Designing a minibinder for an Lrp/AsnC family regulator

Our target is an Lrp/AsnC family transcriptional regulator from a Candidatus Woesearchaeota archaeon.

Target sequence: MKFATKKDVLLMSFFRNNARENLTRISRITRIPVSTIFDKLRDYEKELVKKHTTLLDFRKLGFDIKVNVLYRISRDSREEFKNFVMMHENVNSIFKINNGFDFLVEAIFRDLNDYHKFNEQLEKFNIQVKQEMFILEDLKREGFLSDMNKTESLFVEE

Starting binder: SKELMKEVDAILKILREEFGMSDKEYRDLKKFVYKKADEILDKVDDEDEAADQIFSLMVQLYRQLYQAKAAKEQQ

Every structure and binding outcome here is a computational prediction, and none has been measured.

We begin with Y62L, a swap in the binder's third helix, and it is predicted to strengthen binding. The tyrosine lies against the target's F38, R42 and E45. Leucine keeps F38 and R42 but trades E45 for L41, while the binder's R63 gains target H52 and its Y66 picks up E45. A smaller, nonpolar side chain seems to settle better into this hydrophobic patch. This becomes our working design.

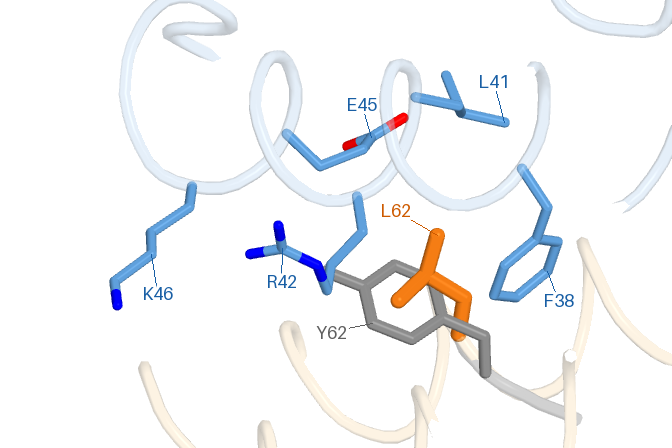
Y62L beside target F38, L41, R42 and E45, with the old side chain gray, the new one orange and target residues blue. Only one of the repeated predictions is pictured each time, with dashes for its possible hydrogen bonds; the description keeps to bonds found in a majority of the models.

Round two combines K6R with L62Y, and predicted affinity is lower. Position 6, in the first helix, has no lasting contact with the target either way. The returning tyrosine gives up target L41 for E45, and binder Y66 loses E45. That reverses round one, so tyrosine is the likely cause. We keep leucine.

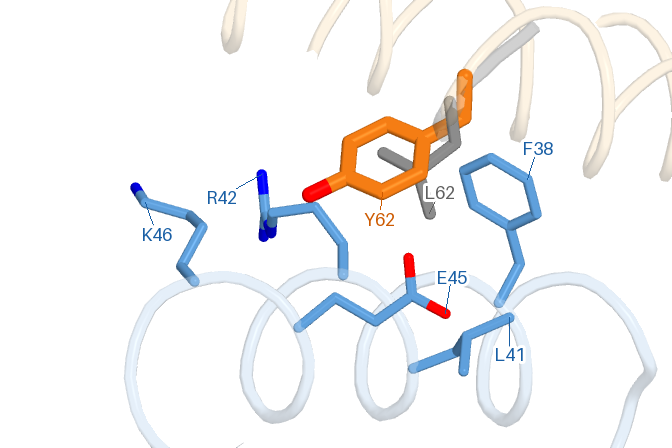
L62Y with target F38, L41, R42 and E45.

Next come I14F in the first helix and G20N in a loop, together expected to hurt badly. I14 normally nestles against the target's F38, D39 and R42, while G20 makes no consistent contact. The new binder cannot be placed reliably on the target. A ring may crowd position 14, or the loop may need glycine's flexibility. We drop both.

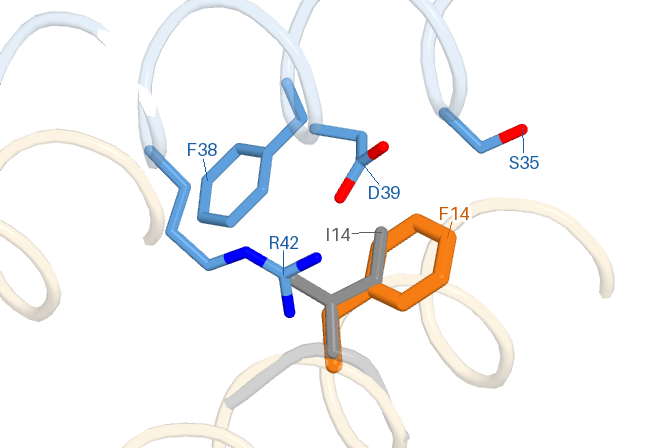
I14F near target F38, D39 and R42.

In round four, I11Y with V59I is computed to be strongly unfavorable. In the working design, I11 on the first helix meets target S35 and F38, and V59 on the third meets L23, F38 and L41. Both swaps add bulk around F38, but with no trustworthy model of the complex, we cannot tell which matters. Neither stays.

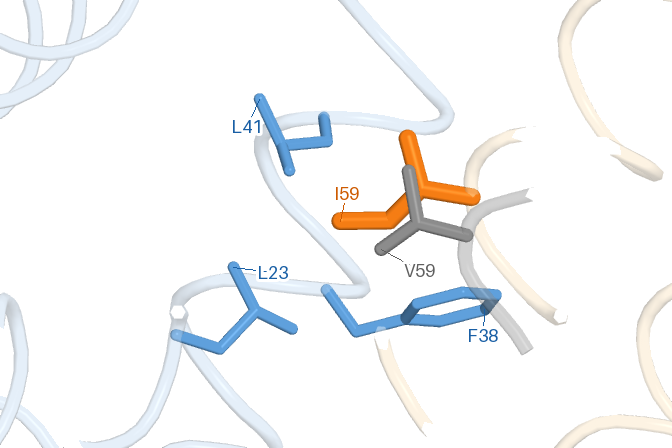
V59I near target L23, F38 and L41.

With E7N, in the first helix, predicted affinity is about the same. Glutamate hydrogen bonds to target S35, including its backbone. The shorter asparagine rests against V34 instead, and binder I11 also loses S35. Those hydrogen bonds appear dispensable, perhaps because water makes similar ones. The working design stands.

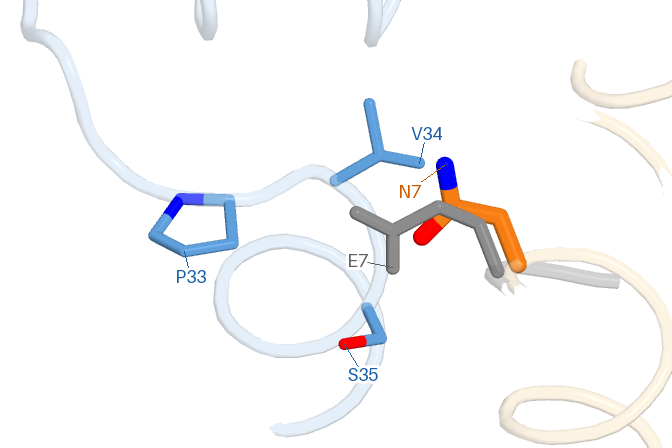
E7N beside target V34 and S35.

Round six pairs I11M with V59I and is predicted to leave binding essentially unchanged. Methionine keeps target F38 and shifts from S35 to V34, while I59 has the same partners as valine. Binder M58 also gains F38, and L62 gains E45. Since V59I is tolerated here, tyrosine at 11 becomes the suspect in round four. We adopt neither swap.

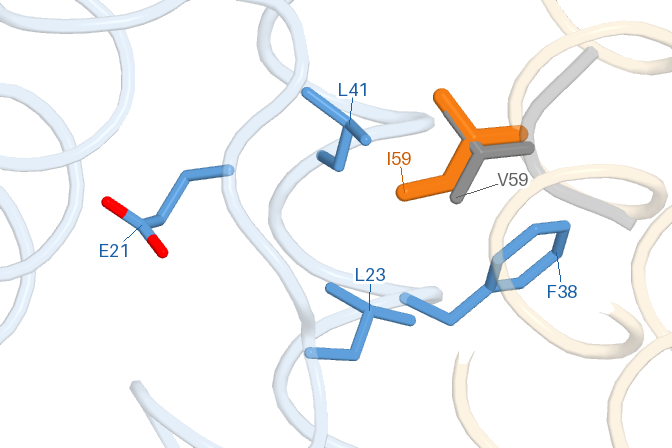
V59I among target L23, F38 and L41.

E18P, in the first helix, is expected to hurt. Glutamate forms salt bridges with the target's R42 and K46, whereas proline only leans on R42, though binder I14 gains S35. Losing a negative charge beside these basic residues plausibly explains the result, and proline can also disrupt a helix. Glutamate stays.

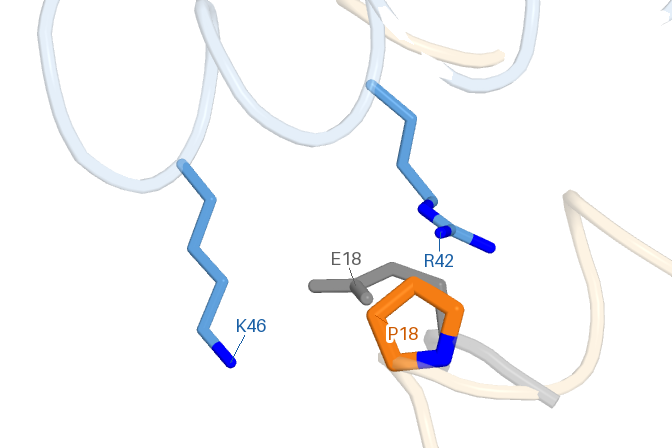
E18P facing target R42 and K46.

Now we try I11L with R63H, which is predicted to weaken binding sharply. Leucine adds target V34 to S35 and F38, while binder E7 loses its hydrogen bonds to S35. On the third helix, R63 hydrogen bonds to the backbone of target A19, forms a salt bridge with E45 and touches H52. Histidine, shorter and mostly neutral, reaches only E45, with a hydrogen bond. That looks costly, although this pair cannot isolate it. We discard both.

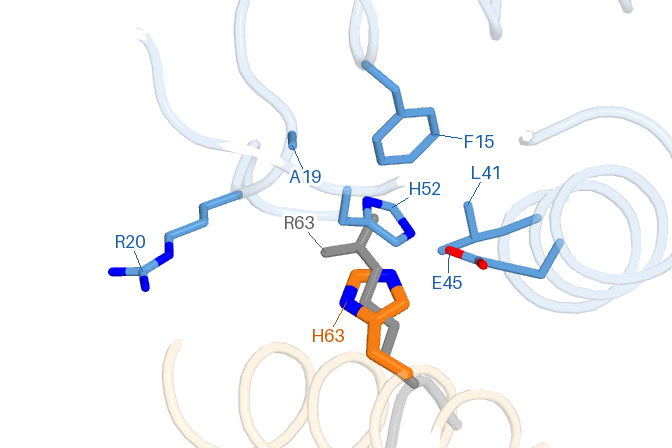
R63H near target A19, E45 and H52.

For L62I, predicted affinity is much lower. Isoleucine still meets target F38 and R42, but loses L41. It has leucine's size but branches closer to the backbone, so shape seems to be the issue. Tyrosine misses L41 too. We stay with L62.

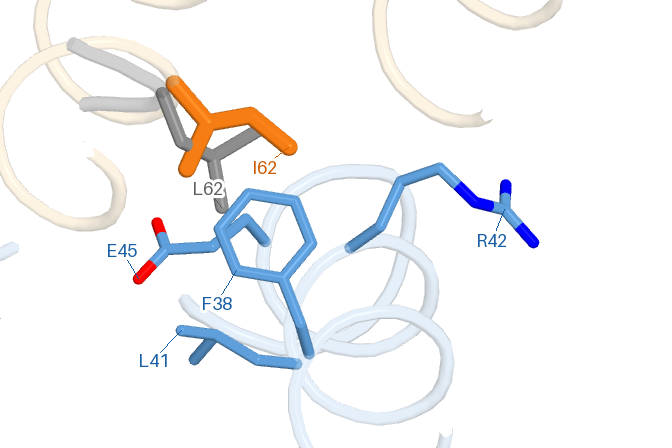
L62I beside target F38, L41 and R42.

Round ten tests V59L, and it is computed to be highly unfavorable. Of valine's partners on the target, L23, F38 and L41, leucine retains only L41, and binder L62 loses L41 as well. Here the preference seems reversed: valine and isoleucine, both branched at the beta carbon, fit where leucine does not. Valine remains.

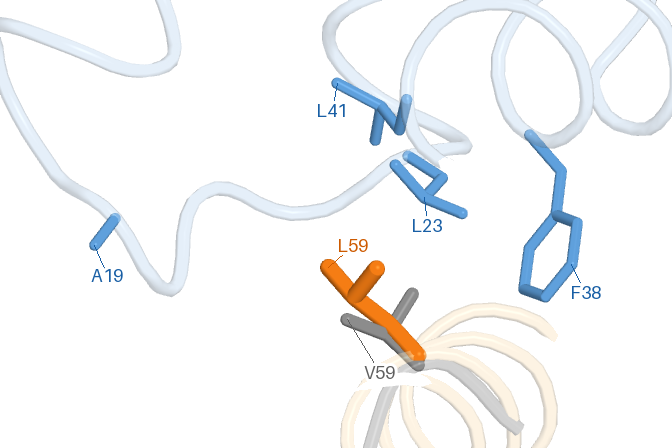
V59L with target L23, F38 and L41.

A10V, in the first helix, is expected to make little difference. Alanine just grazes target S35, and valine makes fuller contact. Extra hydrocarbon against a small polar residue probably offers little, and the working design keeps alanine.

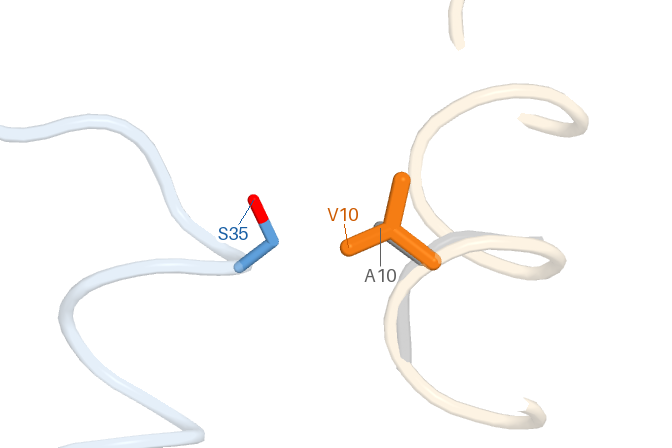
A10V next to target S35.

Round twelve brings R63W, which is predicted to weaken binding. Tryptophan lies against target R20 and E45 and hydrogen bonds to E45, but the salt bridge, the A19 backbone bond and the H52 contact are gone. As with histidine, a ring appears not to replace arginine's charge and reach. We keep R63.

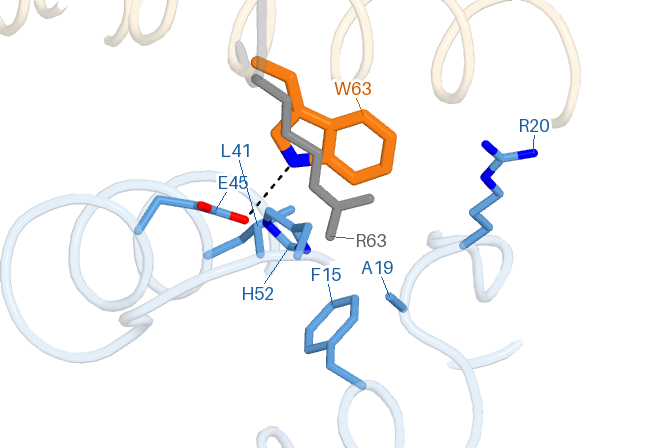
R63W near target A19, R20, E45 and H52.

With I14W, predicted affinity is far lower. Isoleucine's contacts with target F38, D39 and R42 give way to a complex too uncertain to interpret. Taken with the phenylalanine in round three, this suggests there is little room for a large ring here. I14 stays.

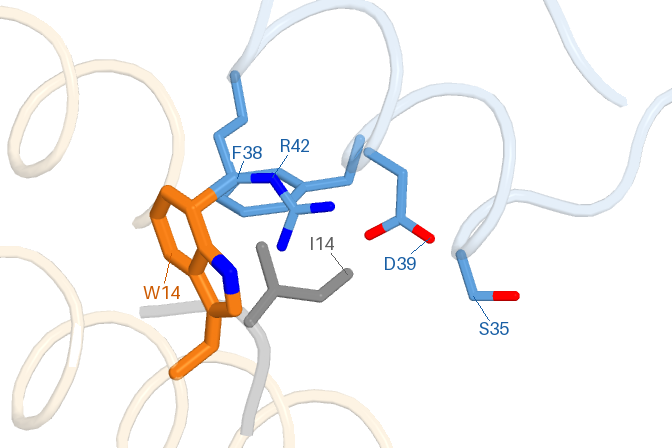
I14W near target F38, D39 and R42.

We turn to L15H with E18I, both in the first helix, and the pair is expected to hurt severely. L15 covers target F38, and E18 pairs with R42 and K46. The swaps put a polar ring against a hydrophobic one and remove a complementary charge. No dependable binding arrangement emerges, and either could be responsible. We keep neither.

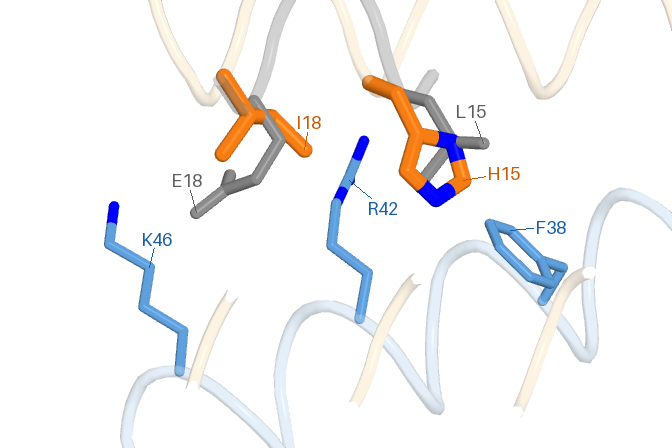
L15H and E18I near target F38, R42 and K46.

Round fifteen joins I11L with Y66F and is computed to be favorable. Leucine again adds target V34 to S35 and F38. On the third helix, Y66 lies against target E45 and K46, and phenylalanine adds R42, perhaps sitting better along these long side chains without the hydroxyl. Binder M58 gains F38, while E7 loses its bonds to S35. We cannot divide the credit, but R63H now looks the likelier problem in round eight. Both swaps enter the working design.

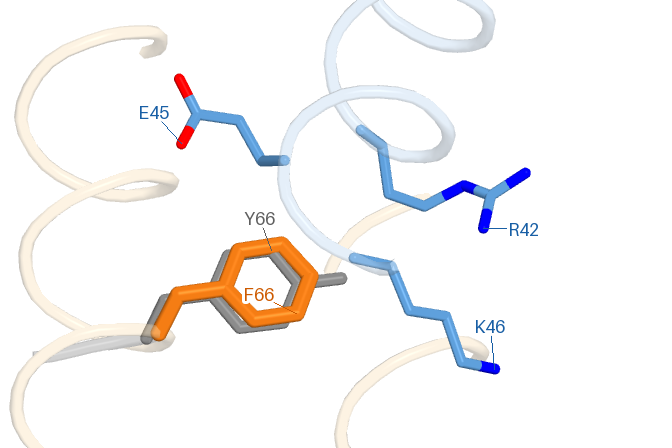
Y66F alongside target R42, E45 and K46.

From there, L11R is predicted to weaken binding greatly. Arginine keeps target F38 and forms a salt bridge with D39, but leaves V34 and S35. The binder shifts: its D52 gains V34 and its F55 gains S35 and F38, while I14 loses F38 and D39, and D52 loses its hydrogen bond to T24. The new charge pair apparently cannot pay for the disturbed packing. Leucine stays.

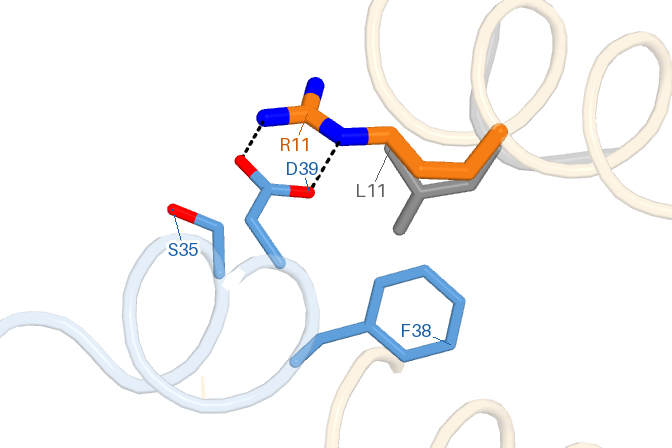
L11R near target S35, F38 and D39, with the old binder overlaid on the new pose.

The best design is therefore the one from round fifteen, carrying I11L, Y62L and Y66F. Its interface is modelled with confidence, and its predicted affinity is much higher than at the start.

Final binder: SKELMKEVDALLKILREEFGMSDKEYRDLKKFVYKKADEILDKVDDEDEAADQIFSLMVQLLRQLFQAKAAKEQQ

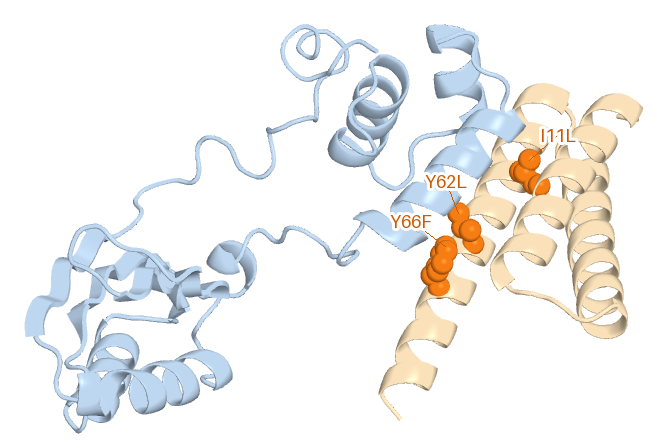
The final complex, with the target pale blue, the binder pale orange and the side chains changed from the start as orange spheres.

So what does this target want? The predictions favor close hydrophobic packing around its F38 and nearby L23, V34 and L41, supplied by the binder's L11, I14, L15, F55, M58, V59 and L62. Position 11 accepts leucine, isoleucine or methionine, 59 suits valine or isoleucine, and 62 prefers leucine. Around that core, they favor binder E18 facing target R42 and K46, and binder R63 reaching target E45 and the A19 backbone. The best design also lays F66 along target R42, E45 and K46, and hydrogen bonds its D52 to target T24, though neither is tested alone. The predictions argue against large rings at binder positions 11, 14 and 62, arginine at 11, leucine at 59, isoleucine at 62, and giving up the charges at 18 and 63.